Q: The target is a glutamate synthase domain-containing protein from Candidatus Roizmanbacteria, possibly just one domain of it, and the binder is a 78-residue minibinder. Which surface of the target does the binder cover?
Target sequence: MAPQYNPYKAKNSEEKALAEAFAKVQTTQESLNLLRDLLTPKELEEFGRRFEIAKLLETTDMSYEAIAKKMKTSTTTVTRVALWLNNGSGGYKKVLDRLEKV
Starting binder sequence: SESLMLKVAKRAAGLMELVKKYIKLGVSEKIMSEVRVKILDIVQEYPDGDISEETYKDIMAKFDEIEAFMKAAFKAAQ

A model of the two together, with the target as the first chain:
């Protein structure tokens, strides 16, 4: 079966350097500190919401409506996260697979 | 009622299923991977909030062109 993901290619050296920096993070606290330094509180909250939506989509049988209500967001947001989870760059899936092994 | 952007996201999901179908039917994975990226890029251009009816029609026209392209690619692959 052909892969359904398209790995993202950094469009410039700044994106590549940022990705390399995240690859060097070694602990949850280091990751959280870097995210906090880069993002506003609202951005961090929204990214956390999107990640939890992806996790619920991958690990439960909840409907999109139920996920939207649980996460206090719209079914539009849940549907867009699902689109990326299933067809994006593989980033959600790869990380979620690693978290299940822990 | 469904928002226009929700209708866009649902249509995009349907096109992704068509991509999977055509890969199974022998259309080039490289071509279909490029189609996947194009569908995602179109959806990502717009926020979750409201879009105008005119913008909605423009997006759907782009999706119609993508669907036609996939059908043509399938015919060419036979």
């Amino acid at each position: 079966m052909a892969p359904q993901y398209n790995p993202y290619k950094a469009k410039n050296s700044e994106e590549k350097a940022l990705a390399e920096a995240f690859a060097k993070v070694q602990t949850t606290q280091e990751s959280l500190n870097l995210l906090r330094d880069l993002l506003t509180p609202k951005e961090l909250e929204e990214f956390g919401r999107r990640f939890e939506i992806a996790k619920l989509l991958e690990t439960t049988d909840m409907s999109y409506e139920a996920i939207a209500k649980k996460m206090k967001t719209s079914t539009t947001t849940v549907t867009r996260v699902a689109l990326w989870l299933n067809n994006g760059s593989g980033g959600y899936k790869k990380v979620l697979d690693r978290l299940e092994k822990v | 009622s469904e928002s226009l952007m929700l209708k866009v996201a649902k249509r995009a999901a349907g096109l992704m299923e068509l991509v999977k179908k055509y890969i199974k039917l022998g259309v080039s994975e490289k071509i279909m991977s490029e189609v996947r990226v194009k569908i995602l890029d179109i959806v990502q251009e717009y926020p979750d909030g409201d879009i105008s009816e005119e913008t909605y029609k423009d997006i759907m026209a782009k999706f119609d062109e993508i669907e036609a392209f996939m059908k043509a690619a399938f015919k060419a692959a036979q």

A: Mostly one helical face of the target, running from T75 to N87. Threonines line one end, R80 sits in the middle, and L83 and W84 form a greasy patch near N87. The target's N-terminal segment, around P3 to N6, adds a second, looser edge. The binder's helix 1 lays L6, A9, A12 and M16 along the helical face. Its helix 2 brings R36 to the N-terminal segment and N87, L40 to L83 and W84, and V43 to R80 and L83. In the loop after helix 2, D48 forms a salt bridge with R80. All of this, structures and outcomes alike, is computed; nothing here has been measured in a laboratory.

Q: Start with helix 2 of the binder, where S33 lies close to the target's N6. Characterise the effect of S33E on binding to the target.

A: Binding is predicted to suffer, so the starting design remains the parent. S33 makes only slight contact with N6, and E33 rests against it more fully. Elsewhere, though, binder R36 loses its hydrogen bond to the backbone of Q4, and D48 no longer packs against T77, while P47 gains a backbone hydrogen bond to R80. A likely reason is that a negative charge gains little beside an uncharged asparagine.

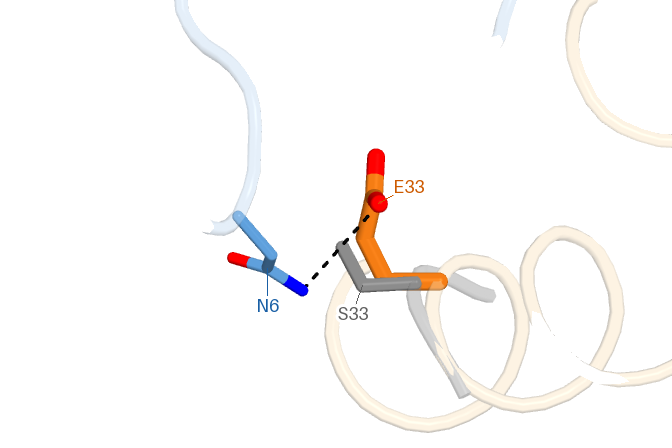
Close-up of S33E, with the old side chain in gray, the new one in orange and the target's N6 in blue. Dashes in these pictures mark polar contacts in a single prediction; the discussion ignores those that don't recur across predictions.

Q: Now the greasy patch. M16 in helix 1 touches L83 and N87, and L40 in helix 2 touches L83 and W84. Is M16F/L40F likely to hurt the interaction with the target?

A: Yes, the prediction is that it hurts badly, and the parent stays. Both phenylalanines touch the same target residues as the side chains they replace, and V37 picks up P7 and Y8. The losses are two hydrogen bonds: R36 to the backbone of Q4, and Q44 to W84. Perhaps the bulky, rigid rings fit poorly here, but the pair doesn't show which one does the damage.

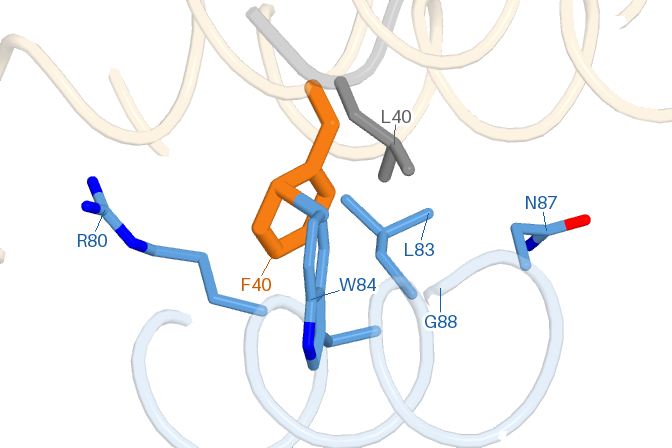
Close-up of L40F beside the target's R80, L83, W84, N87 and G88.

Q: Does the A9L/L40M variant represent an improvement in binding to the target? A9 is in helix 1, against T79.

A: Yes, a predicted improvement, and both mutations carry forward into the parent. A9 reaches only T79, whereas L9 covers T76, T79 and R80. M40 keeps the contacts of L40, with L83 and W84. P47 gains a backbone hydrogen bond to R80, while V43 stops packing on R80. The larger nonpolar surface at position 9 is a plausible source of the gain, though the two mutations arrive together and can't be credited separately.

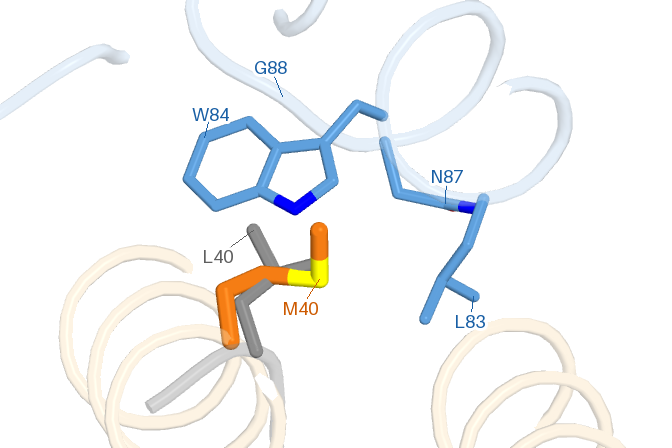
Close-up of L40M beside the target's L83, W84, N87 and G88.

Q: The parent now has L9 and M40. Indicate whether S3G/L9A raises, lowers, or preserves binding to the target. S3 is in the loop before helix 1 and hydrogen-bonds to T76.

A: It lowers it, by a large margin in the prediction, and the parent is unchanged. G3 has no side chain to offer and loses T76. A9 shrinks back to touching T79 alone. V43 also leaves L83, and D48 leaves T76. Lost polar contact and lost nonpolar surface could both contribute; the pair doesn't separate them.

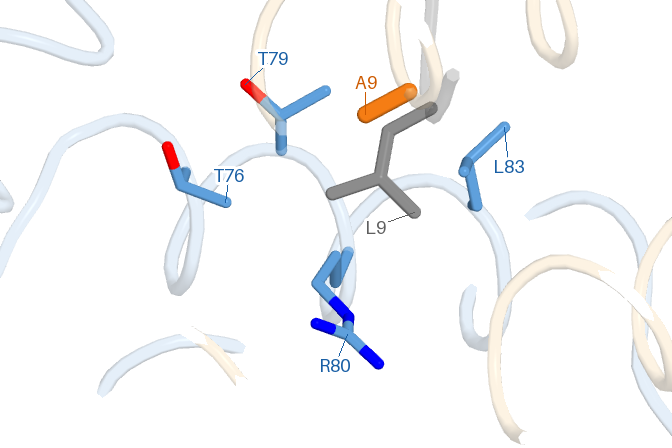
Close-up of L9A beside the target's T76, T79, R80 and L83.

Q: Classify the S3T/K30N variant as affinity-enhancing, affinity-reducing, or neutral toward the target. K30 is in helix 2, against the target's Y5.

A: Predicted to be affinity-reducing, so the parent stays. T3 keeps a hydroxyl but not the hydrogen bond, and is left with only marginal contact with T76. N30 loses Y5 altogether, probably because asparagine is shorter than lysine. M40 gains contact with N87, which doesn't make up the difference. Either mutation, or both, could be responsible.

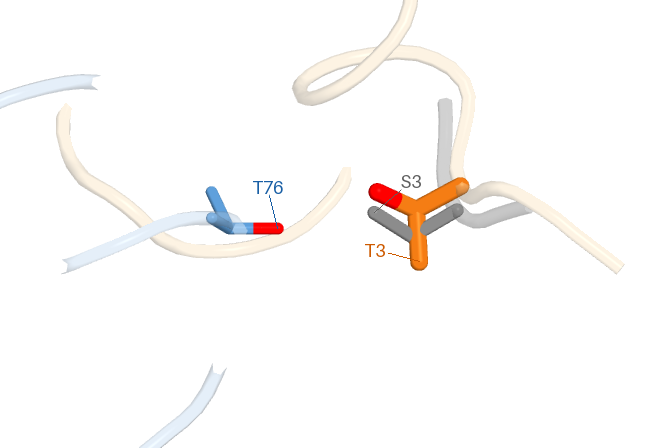
Close-up of S3T beside the target's T76.

Q: M16 and R36 both pack against N87 in the parent, one from each helix. Characterise the effect of M16K/R36V on binding to the target.

A: Binding is predicted to suffer severely, and the parent is kept. The model doesn't place K16 or V36 with confidence, so their new contacts can't be read. One cautious inference is that a lysine charge is a poor stand-in for a nonpolar methionine at this edge. How much V36 contributes is unknown.

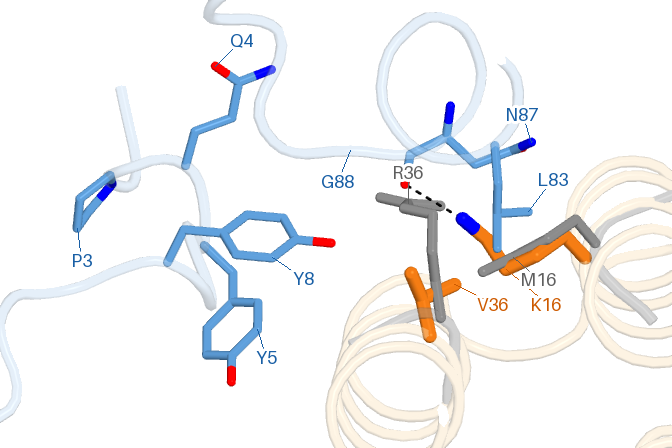
Close-up of M16K and R36V, with the target's P3, Q4, Y5, Y8, L83, N87 and G88.

Q: Take position 36 by itself. Is R36N likely to hurt the interaction with the target?

A: Yes, the predicted interaction is weaker, and R36 stays in the parent. Locally the change looks favourable: N36 makes a side-chain hydrogen bond to the backbone of N87, where R36 only packs. K20 also gains a hydrogen bond to N87, and M16 reaches L83. Against that, S3 loses its hydrogen bond to T76 and A12 leaves L83. Those losses may outweigh the gains, but the contacts don't settle it.

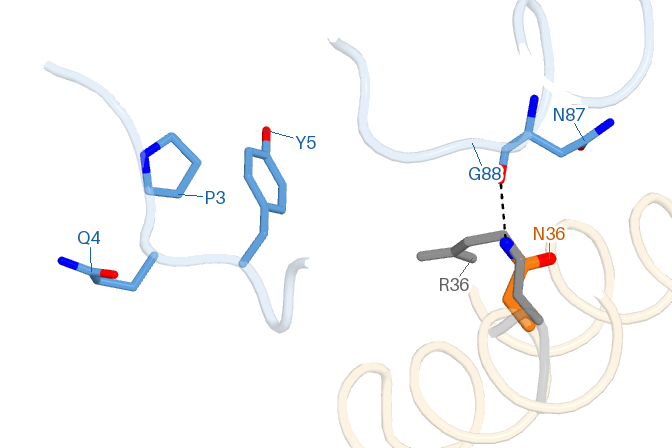
Close-up of R36N beside the target's P3, Q4, Y5, N87 and G88.

Q: Does the S3K/L9Y variant represent an improvement in binding to the target?

A: No, a predicted regression, and the parent stands. K3 loses T76. Y9 holds on to T76, T79 and R80 and even adds a hydrogen bond to R80. Around them, E2 and L6 gain T76 and R36 shifts from N87 to Q4, but M5 leaves T76 and V43 loses its backbone hydrogen bond to R80. The lost serine contact is one possible cause; a poorer fit of the bulky tyrosine is another.

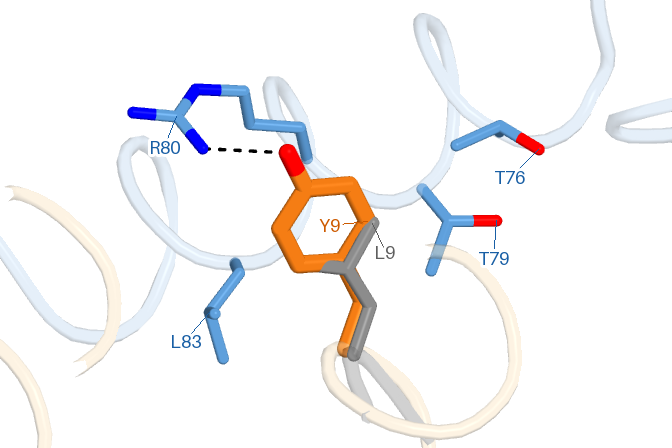
Close-up of L9Y beside the target's T76, T79, R80 and L83.

Q: Next, the end of helix 2 and the loop after it. V43 packs on L83 and makes a backbone hydrogen bond to R80, while G49 touches nothing steadily. Indicate whether V43P/G49D raises, lowers, or preserves binding to the target.

A: It raises it, according to the prediction, and both mutations join the parent. P43 keeps the backbone hydrogen bond to R80 but gives up L83. D49 hydrogen-bonds to S74 and packs on T76. M5 gains R80, K20 gains a hydrogen bond to N87, and M40 gains N87. The costs are R36's contact with N87, P47's backbone hydrogen bond to R80 and D48's contact with T76. A polar side chain replacing bare glycine beside S74 is a reasonable explanation, but P43 may matter too.

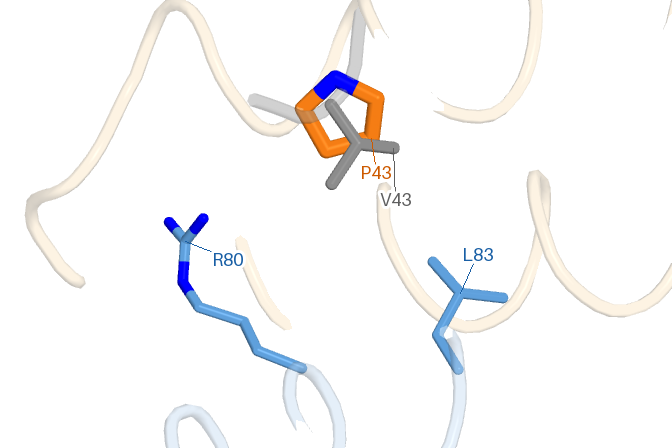
Close-up of V43P beside the target's R80 and L83.

Q: With P43 and D49 in the parent, classify the E29K variant as affinity-enhancing, affinity-reducing, or neutral toward the target. E29 is in helix 2.

A: Neutral, by prediction, so the parent is left as it is. Neither E29 nor K29 makes steady contact with the target in this context. Reversing the charge probably matters little because nothing on the target is close enough to respond strongly.

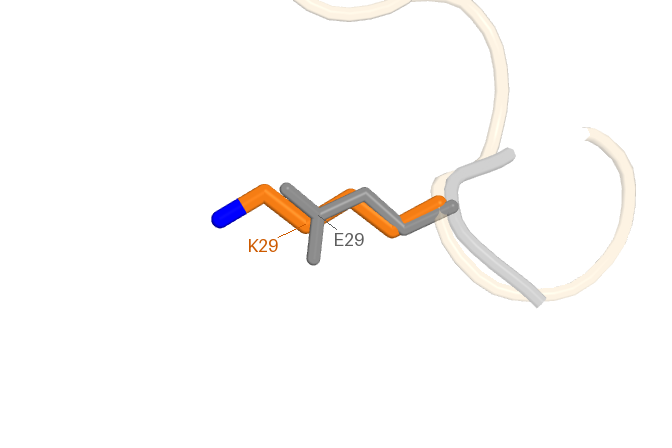
Close-up of E29K, with no target residue near enough to be drawn.

Q: Return to S33, which in this parent rests on the target's Y5. Characterise the effect of S33A on binding to the target.

A: Binding is predicted to be essentially unaltered, and S33 stays. The contact moves from Y5 to P7, trading one small patch for another. The serine hydroxyl makes no hydrogen bond to the target here, which may be why losing it costs nothing.

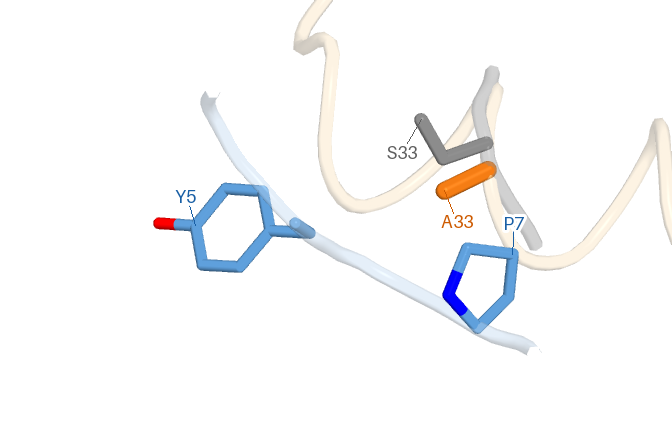
Close-up of S33A beside the target's Y5 and P7.

Q: K20 in helix 1 hydrogen-bonds to N87, and D48 in the loop makes a backbone hydrogen bond to R80. Is K20Q/D48P likely to hurt the interaction with the target?

A: Yes, the predicted harm is large, and the parent is kept. Q20 loses N87, and P48 keeps only marginal contact with T76 and R80. Y46 also loses its backbone hydrogen bond to R80, M5 leaves R80 and D49 leaves T76. Q44 gains a hydrogen bond to R80, which seems a small return. The many losses around R80 suggest that the loop matters, though Q20 shares the blame to an unknown degree.

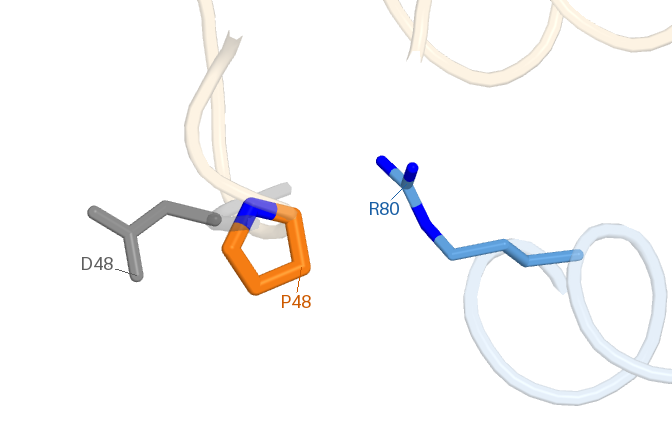
Close-up of D48P beside the target's R80.

Q: Does the S33Q variant represent an improvement in binding to the target?

A: No; predicted binding is neither better nor worse, and the parent keeps S33. Q33 rests on Y5 just as the serine does. A longer, uncharged polar side chain seems to be accepted here without adding anything.

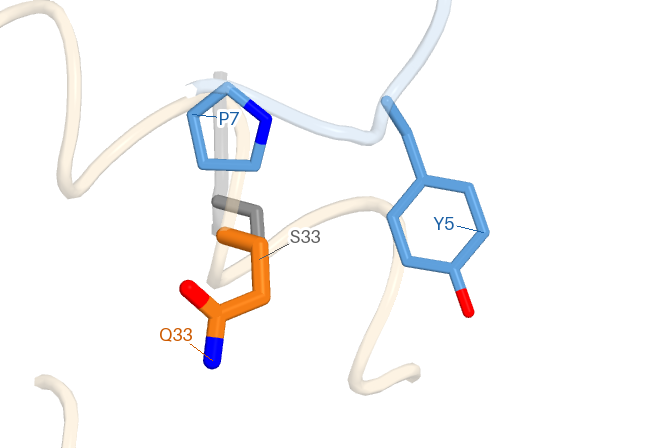
Close-up of S33Q beside the target's Y5 and P7.

Q: In this parent, R36 hydrogen-bonds to the backbone of N87 and G88. Indicate whether R36A raises, lowers, or preserves binding to the target.

A: It raises it, the model predicts, and A36 enters the parent. The contacts alone don't explain this: both hydrogen bonds vanish, A36 only grazes Y8, and the one gain is S33 packing on P7. Possibly a small nonpolar side chain simply suits the space near Y8 better than a long charged one.

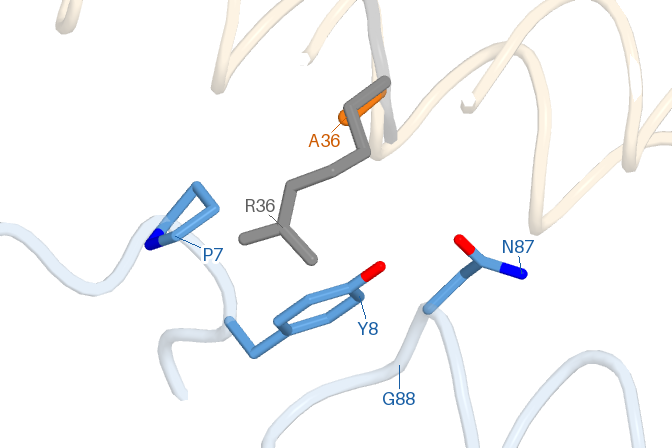
Close-up of R36A beside the target's P7, Y8, N87 and G88.

Q: With A36 in place, S33 packs on P7. Classify the S33L variant as affinity-enhancing, affinity-reducing, or neutral toward the target.

A: Neutral in the prediction, so S33 remains. L33 covers both Y5 and P7, and neighbouring E34 gains a hydrogen bond to Y5 and packs on it. The extra contacts bring no predicted benefit, and nothing in them says why; this edge of the interface may simply count for little.

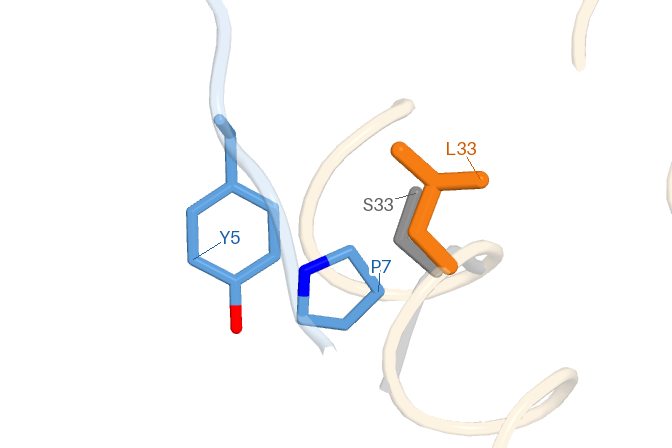
Close-up of S33L beside the target's Y5 and P7.

Q: Back to helix 1, where L9 covers T76, T79 and R80. Characterise the effect of L9F on binding to the target.

A: Binding is predicted to suffer greatly, and L9 stays. F9 touches the same three residues, and R80 gains a hydrogen bond from Q44 and a backbone hydrogen bond from P47. The only contact lost is M5 with R80. Since the contact list barely registers the harm, the likeliest reason is shape: a flat, rigid ring may fit less well than a flexible leucine.

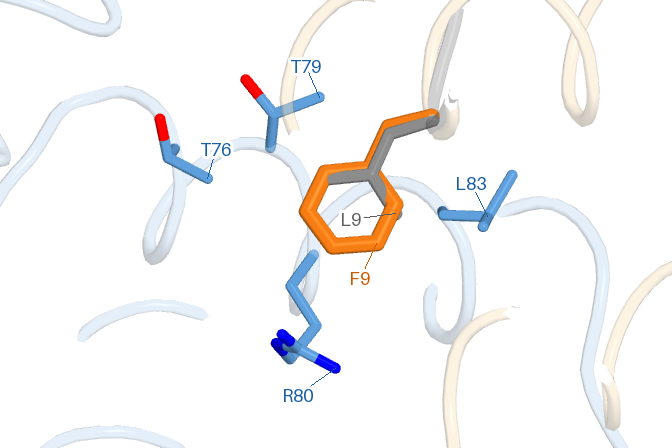
Close-up of L9F beside the target's T76, T79, R80 and L83.

Q: A12 packs on L83 from helix 1, and M40 covers L83, W84 and N87 from helix 2. Is A12S/M40F likely to hurt the interaction with the target?

A: Yes, a large loss is predicted, and the parent stands. S12 still touches L83, and F40 keeps all of M40's contacts and adds G88. Q44, however, no longer packs on W84. A hydroxyl facing a leucine and a rigid ring replacing methionine are both plausible faults, and the pair doesn't tell them apart.

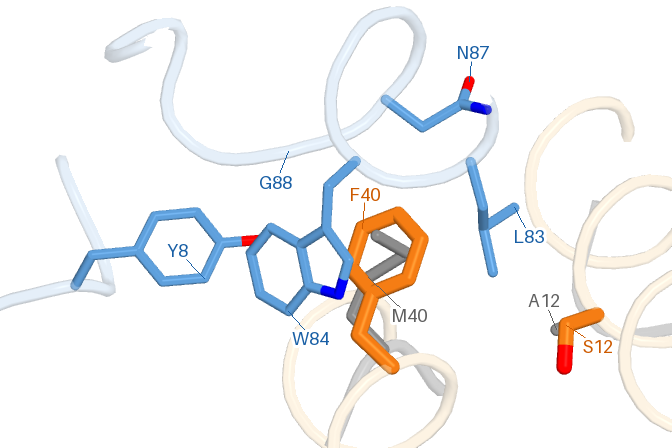
Close-up of M40F and A12S beside the target's Y8, L83, W84, N87 and G88.

Q: Which design ends up as the best, and how does it compare with the start?

A: The best is the parent after R36A. It carries A9L, R36A, L40M, V43P and G49D, and its binding is predicted to be far better than that of the starting design.
Final binder sequence: SESLMLKVLKRAAGLMELVKKYIKLGVSEKIMSEVAVKIMDIPQEYPDDDISEETYKDIMAKFDEIEAFMKAAFKAAQ

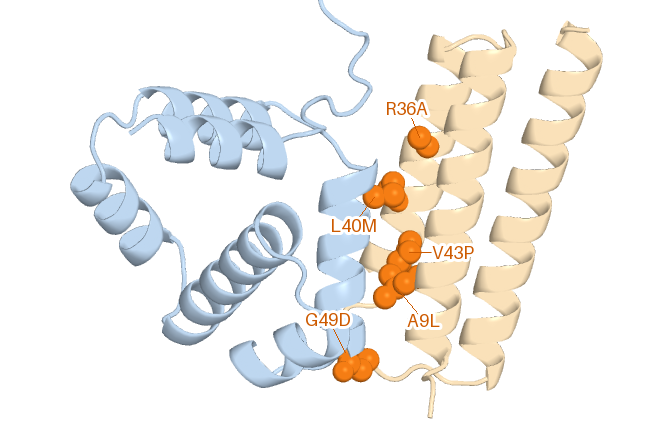
The whole final complex, with the target in pale blue, the binder in pale orange and the side chains that differ from the start as orange spheres.

Q: What does this target want from a binder?

A: The predictions favor a flexible, nonpolar side chain at each greasy contact. At position 9, leucine spans T76, T79 and R80; phenylalanine alone is strongly disfavored, and alanine and tyrosine also fare badly, though each of those comes with a change at S3. At position 40, methionine suits L83, W84 and N87, and phenylalanine appears only in pairs that do much worse. M16 and A12 are best left alone, on similar paired evidence.

Around the threonines and R80, the predictions favor small polar groups and an intact loop. Keep S3, since glycine, threonine and lysine there all lose its hydrogen bond to T76, always alongside another mutation. Keep D48 and K20, whose joint replacement is costly. P43 and D49 help as a pair, with D49 reaching S74 and T76.

Near the target's N-terminal segment, position 36 prefers alanine to arginine in the later parent, while asparagine does worse than arginine in an earlier one. Position 33 tolerates serine, alanine, glutamine or leucine, but glutamate is unfavorable in the starting design. Position 29 makes no steady contact in the later parent and accepts either charge there.

Above all, avoid judging a mutation by its number of contacts: several variants keep or add contacts and are still predicted to bind worse.